# Designing a minibinder against Halomonas PanZ

The target is an acetyl-CoA sensor PanZ family protein from Halomonas.

Target sequence: MPVTLQHVDQTRWTQDPQARHDLIRIYRDADPACLAPEAAEAFVAEHLRAGNGFACALFNARLLGAVAVTSTADGTWQLSHLCVRAETRGRGVATRLLALVAADARTRAHRRLGVASPTSAEGALYARLGHEVDGDGRVLTGTPEEAP

Starting binder: NSESLQEAFEKVISFIRSNPKEREAAERYRDNQDKMMAFLKPIVESQTGVDDEDDIEMLSINAQMELTQ

In silico complex, binder last:
């Protein structure tokens, strides 16, 4: 049973109560130093209201993890706030999600990936996906390895 | 309470792997999401003290991922 990619934009946030619930629940498990649990709903809502989106790991009709995506004028998807529900961690969901996002950016959306201000844990994960660091951040370049 | 949920998860997996009927059922339902969830949710409810509906569903999903990987 594979994890698949589900994009969540403002329309889906508004029209899909399960996705809305899951996305809030995911971000309540974020590192409190980065995002207070009580700020999770506001964070998601503000990001979507600004015209941005989330790339989510979908399994059995539920979202288990997410990464915030901002499109920049130079044709890059900037990734931030990578998070998996606490009880689901350690099962490769974050790695699978990033591999799916990288493949989608390359093959469907024709976008480069960038990472804004990664945490140490995110940095280690992005390194496993085959990236190079440029002056102002990390860019996922070359041939990302996909999880099986 | 992520540690309590991790203990609950381990109880569910241990129960299934220790019981031949349950192991066979898990293998039989490997490719059917609805039947797998209908099999797992009662086990979560009977083998753990977890009573929150969302937690029961997530534990069942985590067990499904573990058993089908």

All structures and outcomes here come from computational prediction, not from measurement.

## Round 1: Q64Y

The starting binder serves as the template, the best design so far. Its Q64, on helix 4, packs against target F59 and hydrogen-bonds to target N60. For Q64Y, predicted binding is about steady, so the template stays. Tyrosine keeps the F59 contact but loses the hydrogen bond, which suggests that this bond is dispensable.

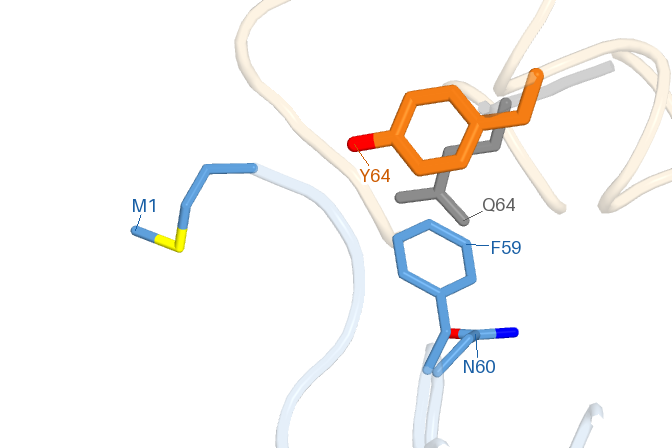
Q64Y beside target M1, F59 and N60, with the old side chain gray, the new one orange and target residues blue. The close-ups each come from a single predicted structure, whose polar contacts are dashed; the text follows the consensus of the predictions, so the two can differ.

## Round 2: Q64P

Proline replaces the same glutamine, next to target F59 and N60. The predicted effect of Q64P is a large reduction in binding, and no reliable complex emerges. Proline lacks the backbone NH that a helix needs, so it probably distorts helix 4.

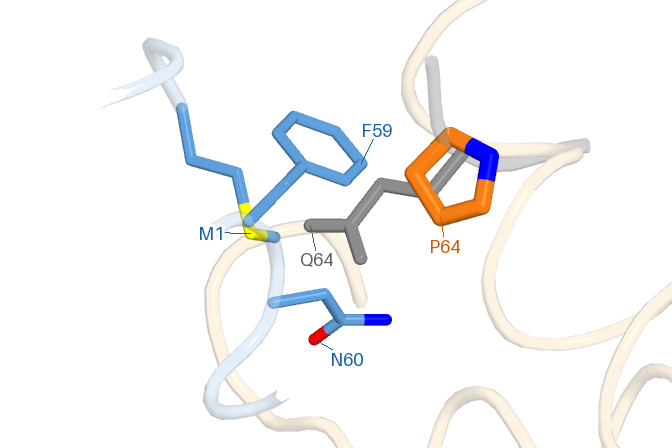
Q64P with target M1, F59 and N60.

## Round 3: M58I + E66P

On helix 4, binder M58 packs against target L64 and R85, while binder E66 forms a salt bridge with target R91. The modelled interaction loses much of its strength, and the binder cannot be placed with confidence. Branched isoleucine may fit poorly, or proline may disrupt the helix while removing the bridge. Their effects cannot be separated.

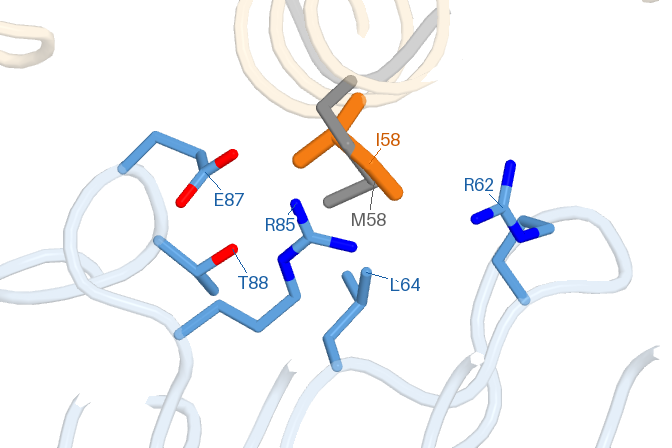
M58I with target R62, L64, R85, E87 and T88.

## Round 4: M58K + N62T

Binder M58 rests on target L64 and R85. One turn along, binder N62 hydrogen-bonds to target T88 and the E87 backbone, and packs against T88 and R91. With M58K + N62T, the binder likely ranks far below the template. Its position on the target is uncertain. Lysine may be repelled by the target's arginines, though threonine, which suits helices poorly, could also contribute.

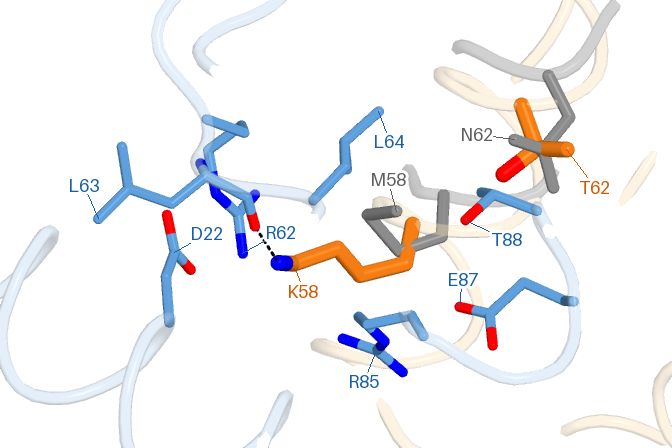
M58K + N62T with target D22, R62, L63, L64, R85, E87 and T88.

## Round 5: L5P

Binder L5, near the start of helix 1, packs against target E87. The predicted consequence of L5P for complex formation is a large gain, and this variant becomes the template.

Proline touches both A86 and E87 in the target loop. Binder N62 gains a hydrogen bond to target R91, while binder F9 loses its packing there. Proline is generally tolerated in a helix's first turn, and its compact ring may let the binder settle better against the loop.

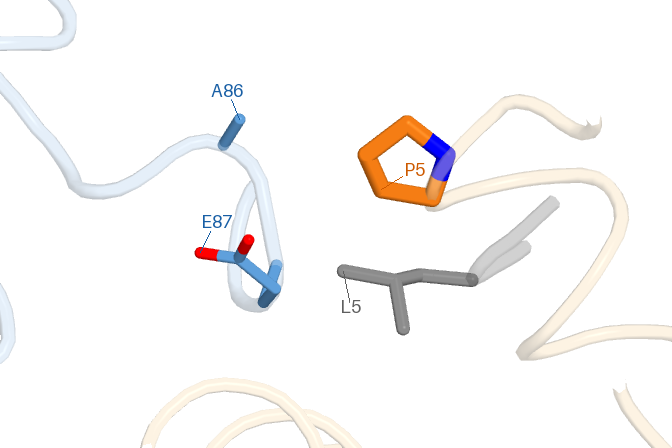
L5P with target A86 and E87.

## Round 6: D54S

Binder D54, on helix 4, hydrogen-bonds to target H21 and forms salt bridges with target R25, R62 and R85, despite lying near the acidic D22. The D54S variant is predicted to be a much weaker binder than the template. Serine only grazes R25, and neighboring binder D55 also loses its bridges to target R25 and R85. The aspartate at 54 appears to anchor the helix in this arginine cluster.

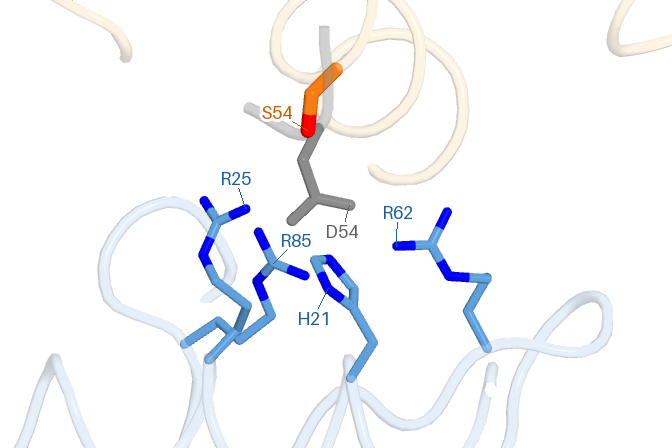
D54S with target H21, R25, R62 and R85.

## Round 7: E57G + I61Y

On helix 4, binder E57 pairs with target R62, and binder I61 packs against target F59, R62 and L64. For E57G + I61Y, predicted binding is far lower, with no dependable pose. Tyrosine may be too large for the isoleucine's place, and glycine may loosen the helix. Either could be responsible.

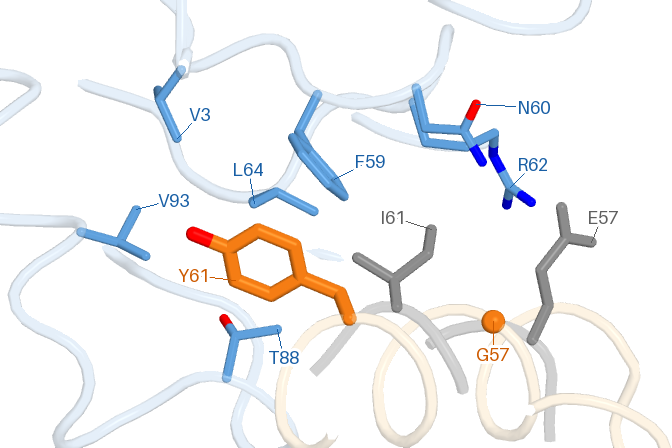
E57G + I61Y with target V3, F59, N60, R62, L64, T88 and V93.

## Round 8: E57D

This substitution shortens the binder glutamate that bridges to target R62. Judged against the template, the computed effect of E57D is roughly neutral, and it is not kept. Aspartate makes the same salt bridge, so side-chain length seems to matter little here.

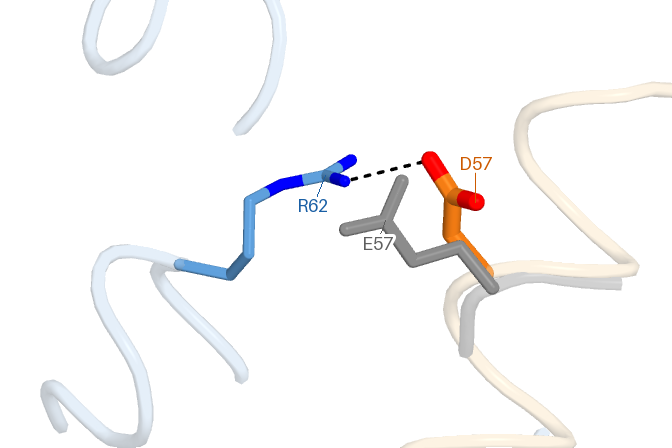
E57D with target R62.

## Round 9: M58Q

In the current template, binder M58 lies among target R62, L64, R85 and E87. The predicted interaction of the M58Q variant weakens sharply.

Glutamine hydrogen-bonds to target R85 and T88, but packs only against R85. Binder P5 and L59 also lose contact with target A86 and E87, respectively. The new hydrogen bonds apparently cannot replace methionine's flexible, nonpolar bulk, a reading that also fits rounds 3 and 4.

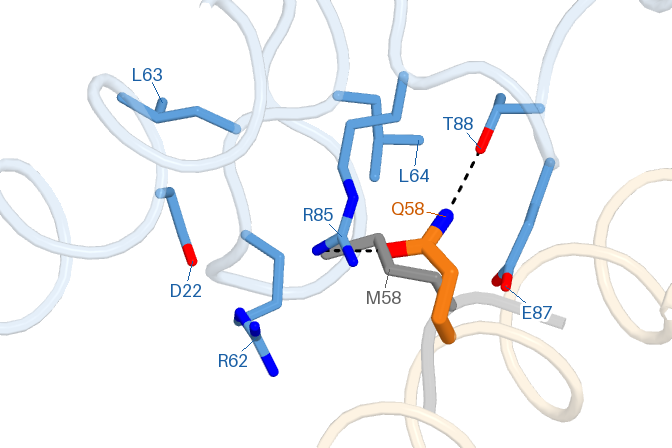
M58Q with target D22, R62, L63, L64, R85, E87 and T88.

## Round 10: L59I

Binder L59, on helix 4, packs against target E87. With L59I, the binder likely ranks alongside the template, which is retained. Isoleucine preserves the contact, suggesting that either nonpolar shape will serve.

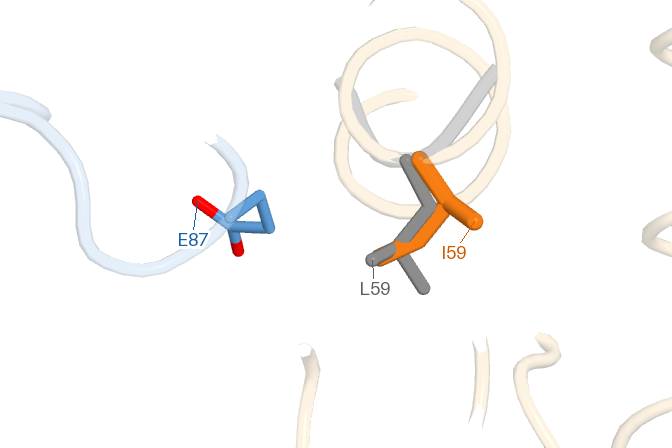
L59I with target E87.

## Round 11: M37S

Binder M37, on helix 3, only brushes target N60. M37S brings a predicted loss in complex formation. Serine makes no consistent contact with the target, but so faint an original contact hardly explains the result. Methionine may instead help support the binder's own fold.

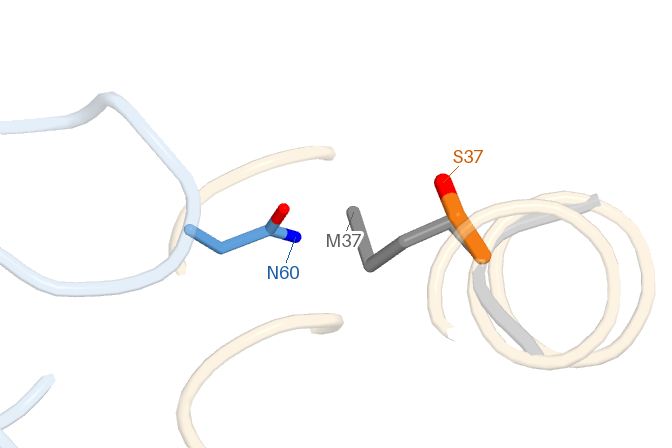
M37S with target N60.

## Round 12: D55K

Binder D55, on helix 4, forms salt bridges with target R25 and R85 but sits close to the like charge of target E87. The D55K variant is predicted to bind more strongly than the template, and replaces it.

Lysine packs against E87. Meanwhile, binder D52 picks up a salt bridge to target R25, and binder D54 packs against that arginine. The charge reversal probably relieves repulsion from E87 while nearby aspartates keep R25 engaged.

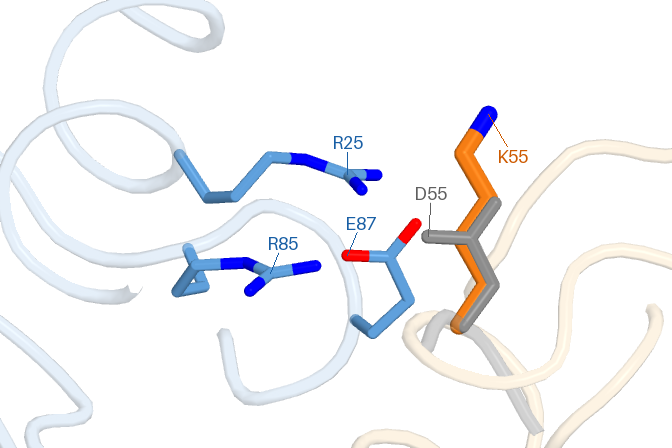
D55K with target R25, R85 and E87.

## Round 13: F9Q + N62L

Binder F9, on helix 1, lightly touches target R91. Binder N62 hydrogen-bonds to target R91 and the E87 backbone, and also packs against T88 and R91. For F9Q + N62L, modelled binding is much lower.

The binder adopts a different pose, with glutamine just reaching target E87 and leucine making no lasting contact. Leucine's side chain cannot hydrogen-bond to the loop, which is a plausible cause, although F9Q may share the responsibility.

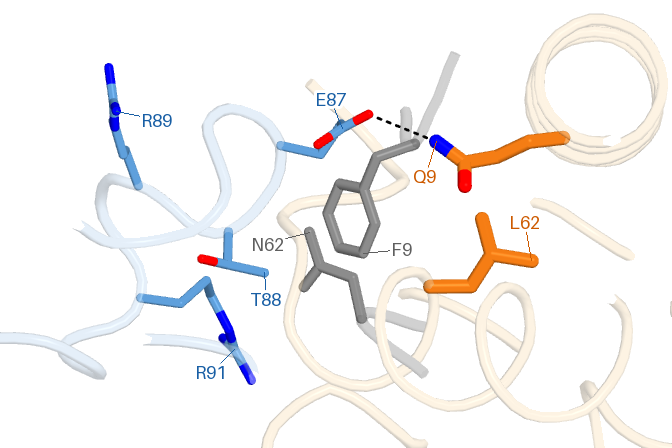
F9Q + N62L with target E87, T88, R89 and R91.

## Round 14: M58K + E66R

Binder M58 now packs against target R62, L64, R85, E87 and T88, and binder E66 bridges to target R91. The predicted effect of M58K + E66R is a steep reduction in binding, leaving no trustworthy complex. Both substitutions put positive charge beside target arginines, so repulsion is a likely explanation, though neither is tested alone.

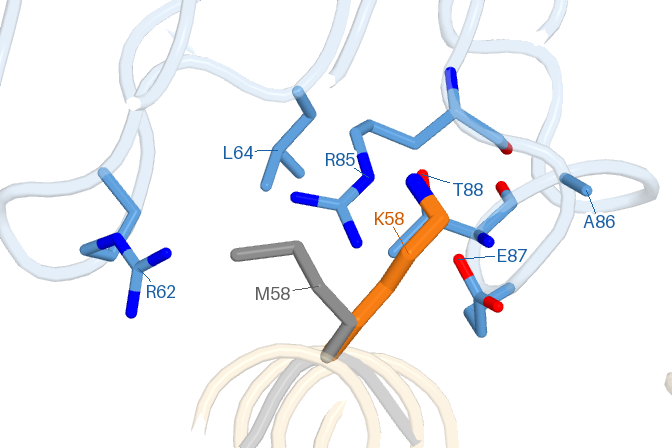
M58K, overlaid on the template's pose, with target R62, L64, R85, A86, E87 and T88.

## Round 15: S18A

Binder S18, on helix 1, has no persistent contact with the target. The S18A variant keeps about the template's predicted strength and is not carried forward. Alanine makes no lasting contact either, as befits a position away from the interface.

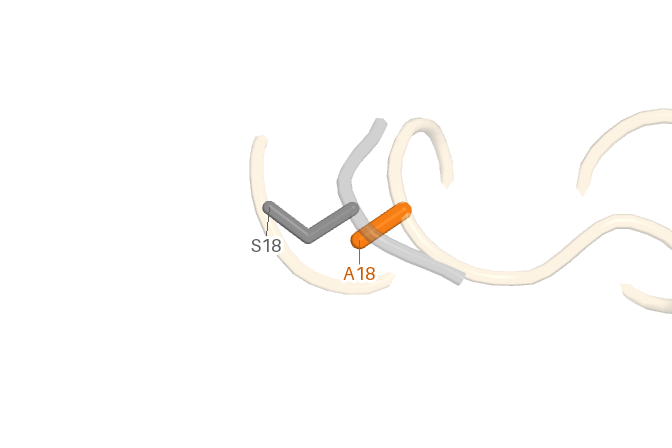
S18A, with no target residue near enough to be drawn.

## Round 16: Q33N + N62S

Binder Q33, on helix 3, packs against target M1 and N60, while binder N62 holds the target loop at E87, T88 and R91. With Q33N + N62S, the binder likely ranks above the template, and both substitutions are carried forward.

Asparagine keeps the packing at 33 and adds a hydrogen bond to target N60. Serine gives up R91 but retains the T88 contact and the hydrogen bond to the E87 backbone. Binder F9 now packs against target R91, and binder M65 reaches target V93. The shorter side chains may allow a closer fit, but the credit belongs to the pair.

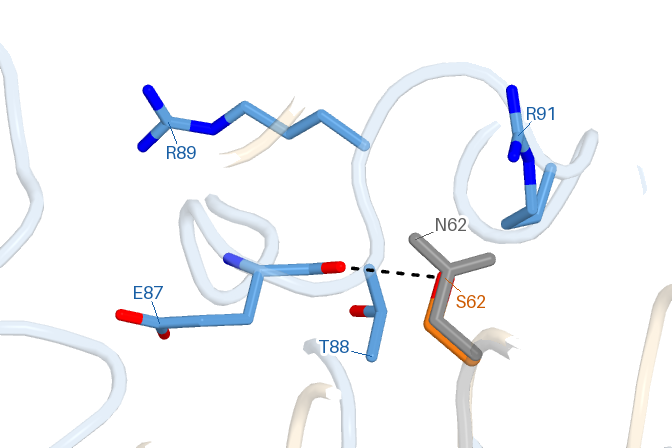
N62S with target E87, T88, R89 and R91.

## Round 17: E57W

Tryptophan replaces binder E57, the salt-bridge partner of target R62. For complex formation, E57W is predicted to make little difference, so the template stands. Tryptophan packs against R62, and binder I61 gains contact with target N60. Packing may compensate for the lost bridge, or this position may simply contribute little.

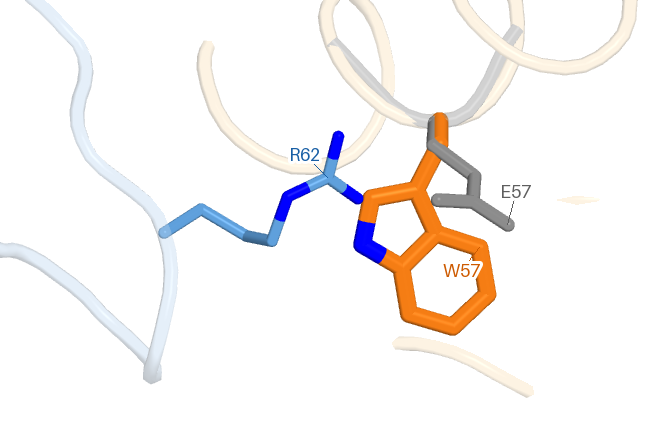
E57W with target R62.

## The final design

The best design carries L5P + Q33N + D55K + N62S. It is predicted to bind far better than the starting binder, and its interface is modelled with confidence.

Final binder: NSESPQEAFEKVISFIRSNPKEREAAERYRDNNDKMMAFLKPIVESQTGVDDEDKIEMLSISAQMELTQ

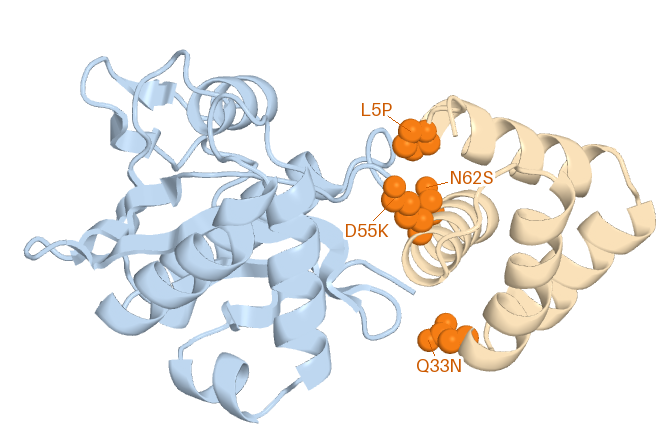
The whole final complex, with the target pale blue, the binder pale orange and side chains that differ from the start as orange spheres.

## What this target wants from a binder

The predictions favor an intact helix 4 carrying most of the interface. At binder position 54, they favor aspartate facing target H21, R25, R62 and R85. At 58, they favor methionine, packed against target L64 and the surrounding charged side chains. Binder I61 and M65 extend this nonpolar surface over target F59 and L64, though neither is varied alone.

Along the target loop from A86 to R91, the preferred binder residues are proline at 5, lysine rather than aspartate at 55, and a small hydrogen-bonding residue at 62. Serine there is favored together with asparagine at 33, which bonds to target N60. Methionine is preferred to serine at binder position 37.

Other binder positions are more permissive: 57 accepts glutamate, aspartate or tryptophan, 59 leucine or isoleucine, and 64 glutamine or tyrosine.

The predictions argue against proline within helix 4, loss of the charge at 54, and a polar residue at 58. On the weaker evidence of paired substitutions, they also discourage positive charge at 58 or 66, glycine at 57, a large aromatic at 61 and leucine at 62.